A tyrosine, flanked along the chain by two arginines, is the most distinctive residue of this site on an HPt domain-containing protein from Pedobacter. Its ring offers a flat surface for packing, and its hydroxyl can form hydrogen bonds.

Target sequence: MEPYSYQTIDLSYLKELSMGDTGYELEMAEKFVELVSDEMIQLAAYLEGGDIEALKRLVHKMRSTIYLMGLRPKLIIAIEAIEYEKLAAEQLKFHVDAILTVCRKAKEEVLLFLDKTR

Starting minibinder, 64 residues: SLRRLYLRAIRGGRGAPYLRRLYDEAVAEEASGSSSSDDPSVLTIEQVEGIFEFVIRVPDDNDQ

Predicted complex (target, then binder):
């Protein structure tokens, strides 16, 4: 029996939205994996290229991507720091790396959820 | 605006009761000027708008 434990995501918001519609849960979870995968690539690219305005716009957009998987408590401090603070390059990298780490773990957990529910 | 996003978010019919609750809470919070802190799950208006935008982006057209 495979362990059923989520250390990073919280599905309670998705389940409230879906109200028992398993097909809708799958659509929203699949959309999350698609969006977060693209956003992780963009984060790394904008950080490497030093495009701070693009980083700020991206983390603002990620607020909507991360909510339904319950990631806000883990990510909001880093997101607000990038959006609103004037950060040295090392501080900016620290926050982007923190976001990438959480998103990678969350994506793995959502993929497991999809495997168990499909 | 919040109302426009809400109306678009519910057009597919999915999640409408939950989205309606989020909308009603956001309108009440806007009217009061500050949120109660006794429920940590209460969202700001900006967060509710973000959720509506995410829901709108999930395809629910004839390609599905």
């Amino acid at each position: 029996m495979e362990p059923y434990s989520y250390q990073t995501i919280d599905l309670s918001y998705l389940k409230e939205l879906s109200m028992g519609d398993t097909g809708y849960e799958l659509e929203m979870a699949e959309k999350f994996v698609e969006l977060v995968s693209d956003e992780m690539i963009q984060l790394a690219a904008y950080l490497e290229g030093g495009d701070i305005e693009a980083l700020k716009r991206l983390v603002h957009k990620m607020r909507s991507t991360i909510y339904l998987m319950g990631l806000r408590p883990k990510l909001i401090i880093a997101i607000e720091a990038i959006e609103y603070e004037k950060l040295a390059a090392e501080q900016l990298k620290f926050h982007v790396d923190a976001i990438l780490t959480v998103c990678r773990k969350a994506k793995e957990e959502v993929l497991l959820f999809l495997d168990k529910t499909r | 605006s919040l109302r426009r996003l809400y109306l678009r978010a519910i057009r597919g019919g999915r999640g409408a009761p939950y989205l309606r609750r989020l909308y009603d809470e956001a309108v009440a919070e806007e009217a009061s000027g500050s949120s109660s802190s006794d429920d940590p799950s209460v969202l700001t208006i900006e967060q509710v708008e973000g959720i509506f935008e995410f829901v709108i982006r999930v395809p629910d057209d004839n390609d599905q």

All structures and changes in binding described here are computed predictions, not experimental observations. The starting design has no reliable placement on the target, and it serves as the current lead until a candidate improves on it.

## Candidate 1: position 18

Replacing tyrosine 18 with alanine, in the binder's second helix, leaves predicted affinity about the same. Ala18 rests against target Leu17 and Met19, where the starting design has no dependable contacts, but this brings no advantage and the replacement is dropped.

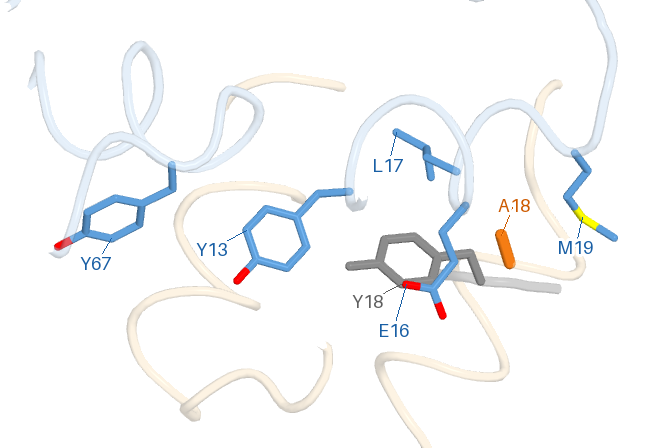
Tyrosine 18 (old side chain, gray) to alanine (new, orange), with target Tyr13, Glu16, Leu17, Met19 and Tyr67 in blue. These views use one predicted model apiece and draw its polar contacts as dashes; the discussion ignores those that don't recur across predictions.

## Candidate 2: position 21

Arginine 21 to serine, also in the second helix, makes no real difference to predicted affinity. A long, positive side chain becomes small and neutral, but neither version settles on the target. Arg21 stays.

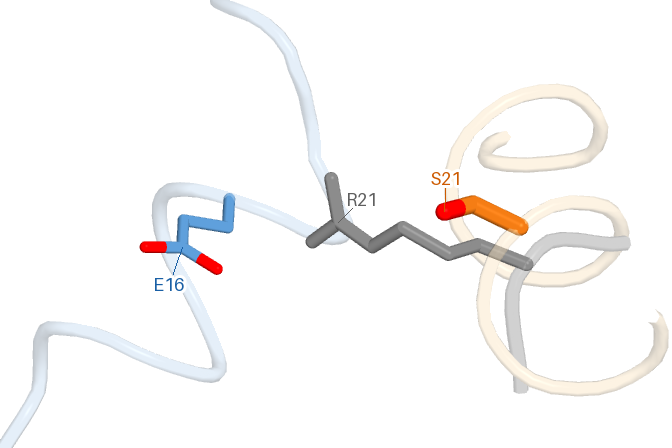
Arginine 21 to serine, with target Glu16.

## Candidate 3: position 57

With arginine 57 to glutamine, in the third helix, predicted affinity holds level. Removing the charge leaves the binder's placement just as uncertain, so the current lead stands.

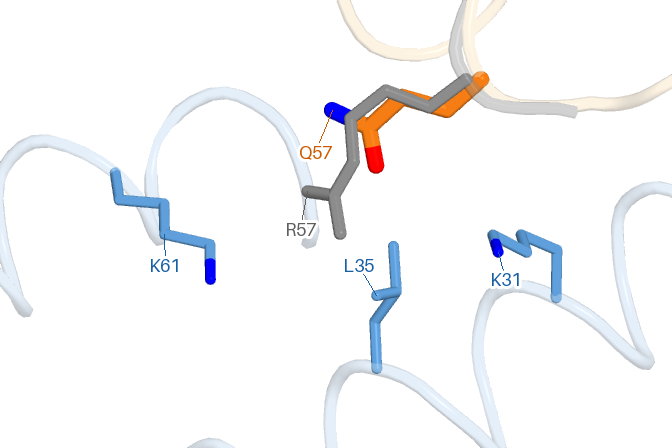
Arginine 57 to glutamine, with target Lys31, Leu35 and Lys61.

## Candidate 4: positions 18 and 54

Tyrosine 18 to glutamate comes with phenylalanine 54 to tyrosine, in the third helix, and predicted affinity falls. Both replacements add polarity, but there are no trustworthy contacts to show which is responsible. Neither is kept.

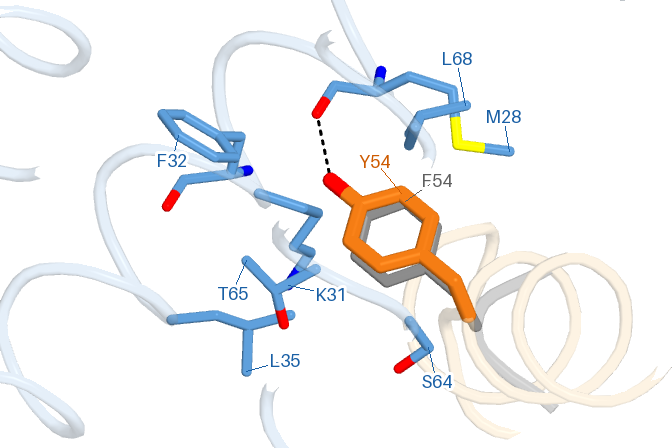
Phenylalanine 54 to tyrosine, with target residues including Met28, Phe32, Leu35 and Leu68.

## Candidate 5: position 14

Arginine 14 to lysine, in a binder loop, leaves predicted affinity essentially unchanged. Lysine preserves the positive charge and lies against target Tyr24, but it does not displace the current lead.

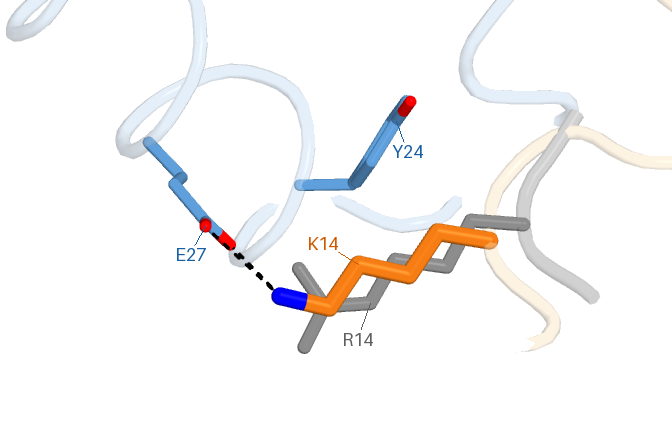
Arginine 14 to lysine, with target Tyr24 and Glu27.

## Candidate 6: positions 14 and 54

When arginine 14 to lysine is paired with phenylalanine 54 to glutamate, predicted affinity falls. No clear binding arrangement emerges. Since the lysine alone is neutral, exchanging a hydrophobic ring for an acid is the likely cause. The pair is discarded.

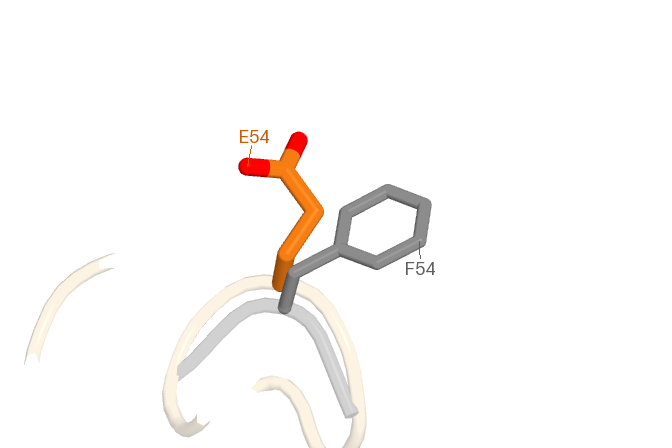
Phenylalanine 54 to glutamate, with the old binder laid onto the new pose and no target residue near enough to draw.

## Candidate 7: position 46

Glutamate 46 to aspartate, in the third helix, makes predicted affinity rise. The binder now takes a definite position, with Asp46 forming salt bridges to target Arg63 and Arg72 while hydrogen bonding to and packing against Tyr67. Both acids carry the same charge, so the gain probably comes from geometry: a side chain shorter by one methylene may hold its carboxylate where these partners can share it. This becomes the current lead.

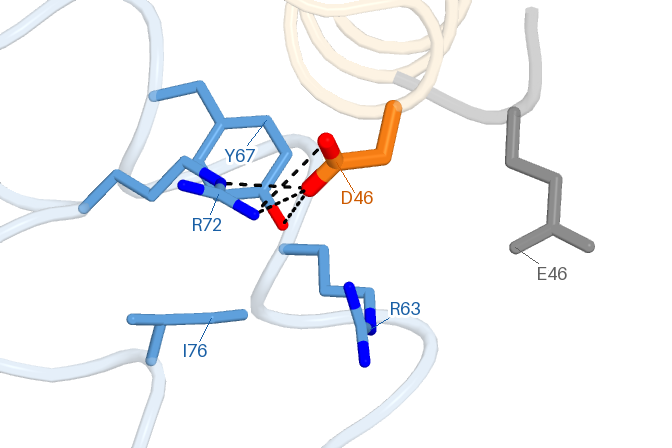
Glutamate 46 to aspartate, with target Arg63, Tyr67, Arg72 and Ile76.

## Candidate 8: positions 15 and 43

With two loop replacements, glycine 15 to alanine and leucine 43 to tyrosine, predicted affinity falls sharply. In the current lead, Gly15 grazes target Leu17 and Tyr24, and Leu43 sits against target Tyr13. The candidate loses that defined placement. Added bulk at either position, or the loss of glycine's backbone freedom, could be responsible, and both replacements are dropped.

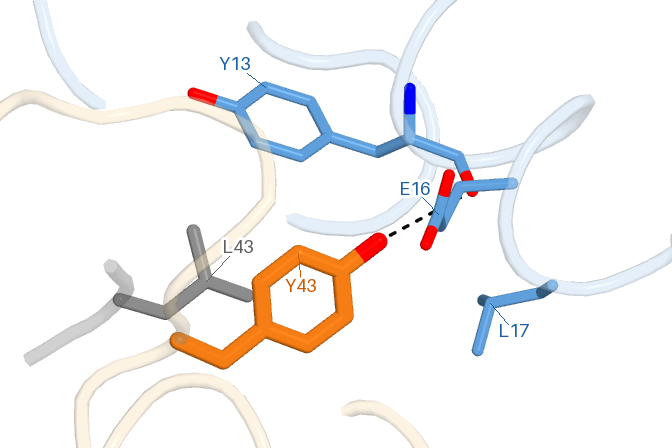
Leucine 43 to tyrosine, with target Tyr13, Glu16 and Leu17.

## Candidate 9: position 57

After arginine 57 to serine, predicted affinity falls. Arg57 only brushes target Lys31 and Lys61, yet with serine the binder has no settled position. Such faint contacts do not explain the loss. The arginine is retained.

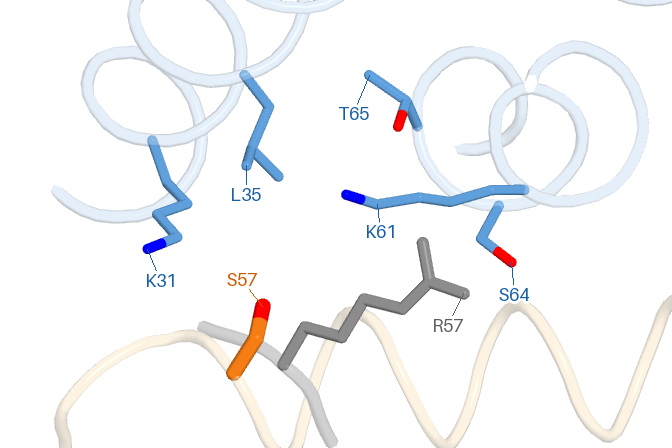
Arginine 57 to serine, with target Lys31, Leu35, Lys61, Ser64 and Thr65.

## Candidate 10: position 18

Tyrosine 18 to methionine brings a fall in predicted affinity. Tyr18 lies against target Glu16 and Leu17, whereas methionine leaves the placement uncertain. With the binder now docked, a rigid ring may support this patch better than a flexible chain. Tyr18 stays.

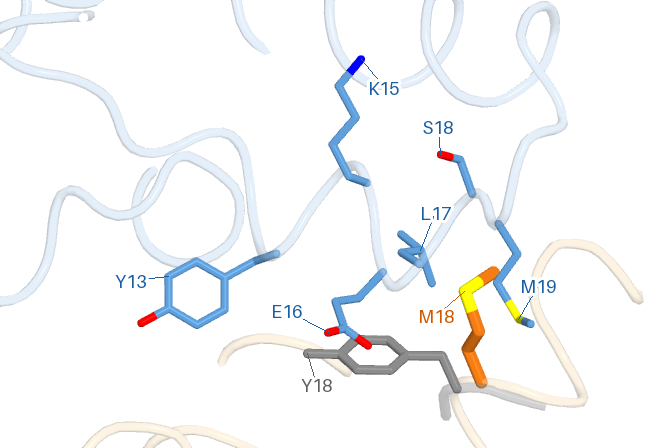
Tyrosine 18 to methionine, laid onto the earlier design's pose, with target residues including Tyr13, Glu16, Leu17 and Met19.

## Candidate 11: positions 43 and 53

Leucine 43 to proline is combined with glutamate 53 to lysine, in the third helix, and predicted affinity rises. Pro43 gives up the contact with target Tyr13, while Lys53 packs against target Ser64, which glutamate only skims. Elsewhere, binder Arg57 gains a salt bridge to target Glu39 and a hydrogen bond to Thr65. A stiffer loop or the reversed charge may seat the helix better, though their effects cannot be separated. Both enter the current lead.

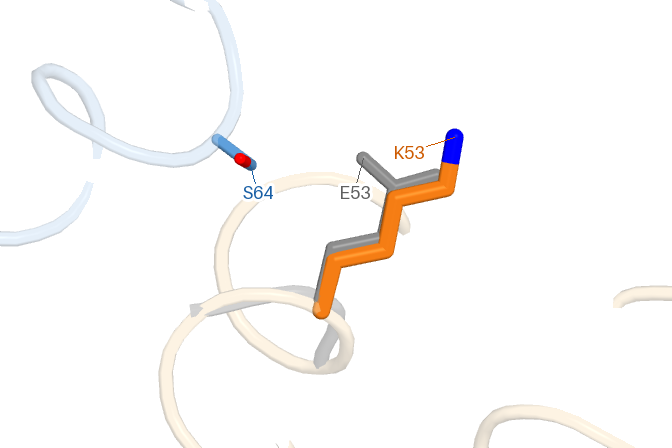
Glutamate 53 to lysine, with target Ser64.

## Candidate 12: positions 14 and 46

Arginine 14 to tyrosine, together with aspartate 46 to glutamate, produces a large fall in predicted affinity. In the current lead, Arg14 rests on target Tyr24 and pairs with Glu27, while Asp46 engages target Arg63, Tyr67 and Arg72. The candidate has no dependable placement and is rejected. Undoing candidate 7 probably contributes, and losing the charge of Arg14 may add to the cost.

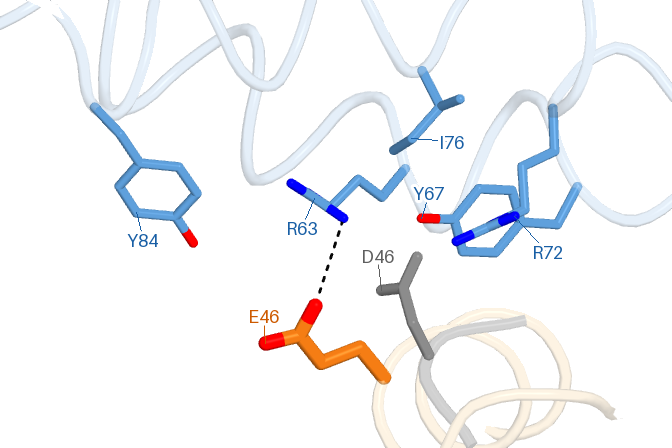
Aspartate 46 to glutamate, with target Arg63, Tyr67, Arg72, Ile76 and Tyr84.

## Candidate 13: positions 54 and 57

With phenylalanine 54 to aspartate and arginine 57 to glycine, predicted affinity falls steeply. Phe54 occupies a largely hydrophobic patch formed by target Met28, Lys31, Phe32, Leu35, Ser64, Thr65 and Leu68. Arg57, despite the nearby positive charge of target Lys61, touches Leu35, pairs with Glu39 and hydrogen bonds to Ser64 and Thr65. The candidate no longer docks clearly. Burying an acid is probably costly, and glycine both removes a side chain and tends to loosen helices, so either could contribute. Neither is kept.

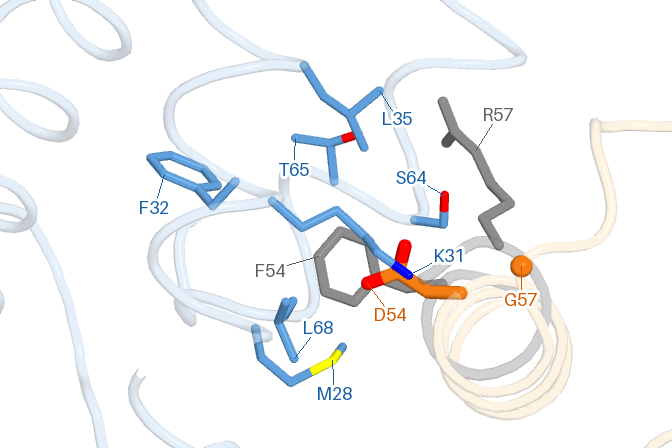
Phenylalanine 54 to aspartate and arginine 57 to glycine, with target residues including Met28, Phe32, Leu35 and Leu68.

## Candidate 14: positions 45 and 59

Isoleucine 45 to valine and proline 59 to glutamine, both in the third helix, give a rise in predicted affinity. Neither position holds a lasting target contact before or after. Elsewhere, binder Asn62 gains a hydrogen bond to target Glu27, binder Asp61 approaches the similarly charged target Glu34, and binder Val55 loses touch with target Leu17. Removing proline may let the helix end form more regularly, but that replacement is not tested alone. The current lead takes both.

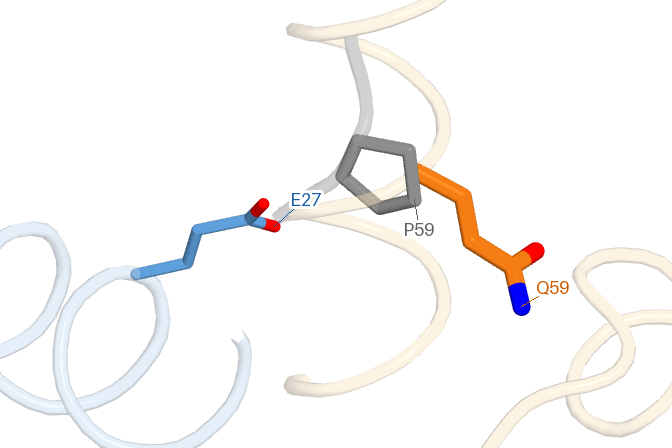
Proline 59 to glutamine, with target Glu27.

## Candidate 15: position 18

Tyrosine 18 to phenylalanine leaves predicted affinity steady. The ring keeps its contacts with target Glu16 and Leu17, and both it and binder Ile51 now reach target Tyr13. The hydroxyl appears dispensable, but the extra packing brings no clear gain, so Tyr18 remains.

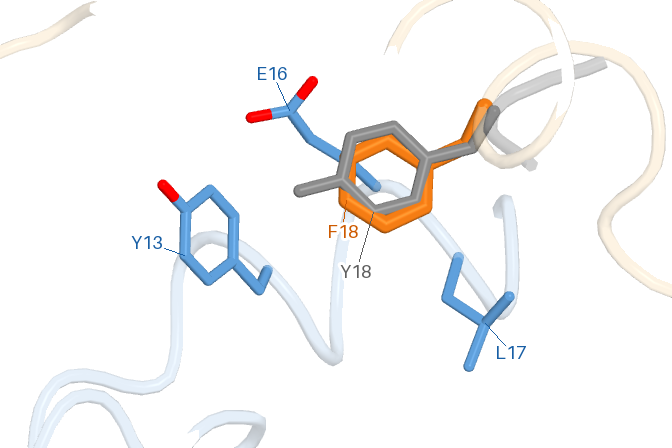
Tyrosine 18 to phenylalanine, with target Tyr13, Glu16 and Leu17.

## Candidate 16: position 34

With serine 34 to glutamate, in a loop, predicted affinity hardly moves. Neither residue consistently meets the target, which probably explains why the added charge is tolerated. It is not carried forward.

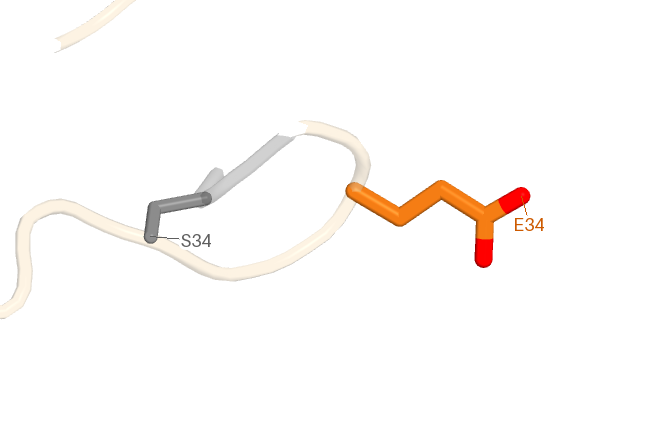
Serine 34 to glutamate, with the old binder laid onto the new pose and no target residue within drawing range.

## Candidate 17: positions 18 and 47

Tyrosine 18 to methionine is joined by glutamine 47 to arginine, in the third helix, and predicted affinity falls. Met18 keeps the contacts with target Glu16 and Leu17 and adds Tyr13. Arg47 preserves glutamine's hydrogen bond to target Tyr13 and its packing against Tyr67, but loses Arg72, perhaps through charge repulsion. Binder Phe54 also parts from target Thr65. Methionine alone is unfavorable in candidate 10, so the loss cannot be assigned to the arginine. Both are dropped.

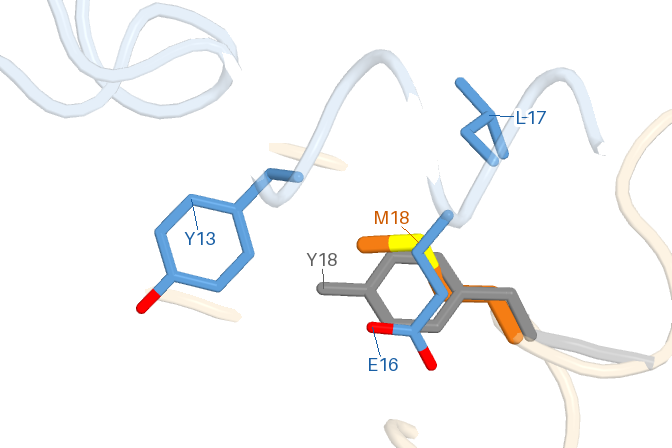
Tyrosine 18 to methionine, with target Tyr13, Glu16 and Leu17.

## Candidate 18: position 4

Arginine 4 to serine, in the first helix, has no appreciable effect on predicted affinity. Neither side chain has a regular partner on the target, and the current lead stands.

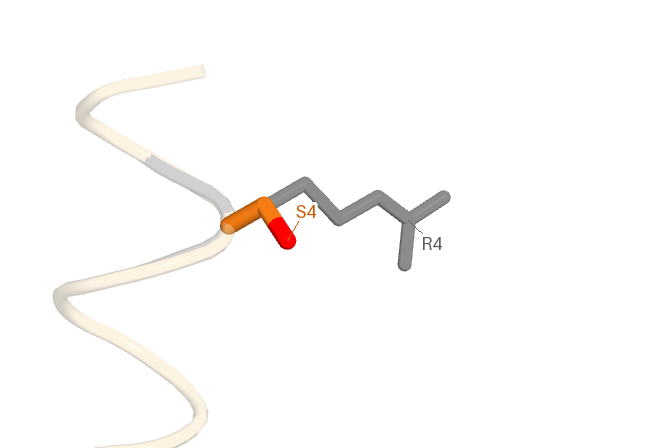
Arginine 4 to serine, with no target residue close enough to show.

## Candidate 19: positions 3 and 24

Arginine 3 to glutamate, in the first helix, and aspartate 24 to glutamate, in the second, leave predicted affinity much as it is. Neither binder position engages the target persistently, which may be why even a charge reversal has little effect. Neither replacement is adopted.

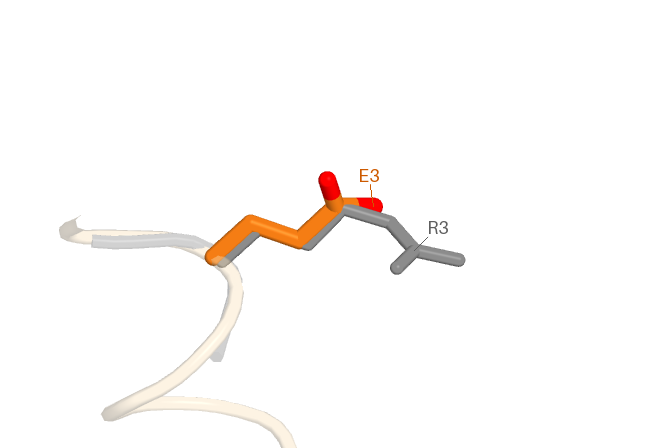
Arginine 3 to glutamate, with no target residue near enough to appear.

## The resulting design

Candidate 14 is the best design overall, with predicted affinity far above the start and a confidently modelled interface. It carries leucine 43 to proline, isoleucine 45 to valine, glutamate 46 to aspartate, glutamate 53 to lysine and proline 59 to glutamine.

Final sequence: SLRRLYLRAIRGGRGAPYLRRLYDEAVAEEASGSSSSDDPSVPTVDQVEGIFKFVIRVQDDNDQ

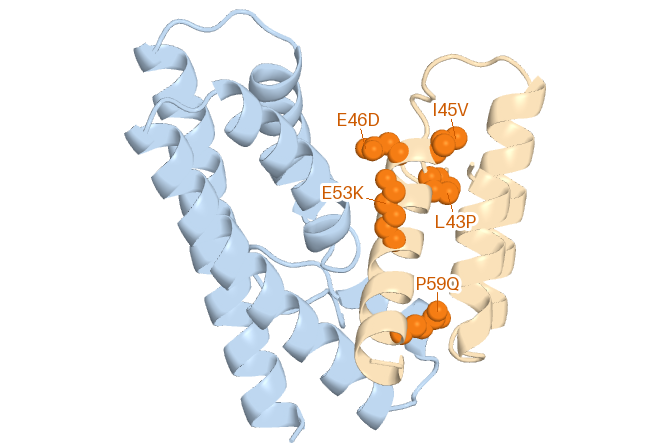
The final complex, with the target in pale blue, the binder in pale orange and side chains that differ from the start as orange spheres.

## What this target wants

The predictions favor an interface carried mainly by the binder's third helix. The clearest preference is aspartate at position 46, facing target Arg63, Tyr67 and Arg72. Phenylalanine at 54 suits the hydrophobic patch around target Met28, Phe32, Leu35 and Leu68, supported by binder Ile51 and Val58. Arginine is favored over serine at 57, although its only steady contact in the final model is target Leu35. Binder Gln47, Asp61 and Asn62 add polar links to target Tyr13, Lys31 and Glu27, respectively. Pro43 with Lys53, and Val45 with Gln59, are supported only as pairs.

Outside that helix, the docked models favor an aromatic ring at 18, either tyrosine or phenylalanine, against target Glu16 and Leu17. Binder Arg14 and Arg21 complement target Glu27 and Glu16, while binder positions 3, 4, 24 and 34 tolerate the replacements tried.

The predictions argue against glutamate at 46, methionine at 18, serine at 57 and an acid at 54. The other replacements in the unfavorable pairs, including alanine at 15, tyrosine at 43 and arginine at 47, warrant caution, though none is tested alone.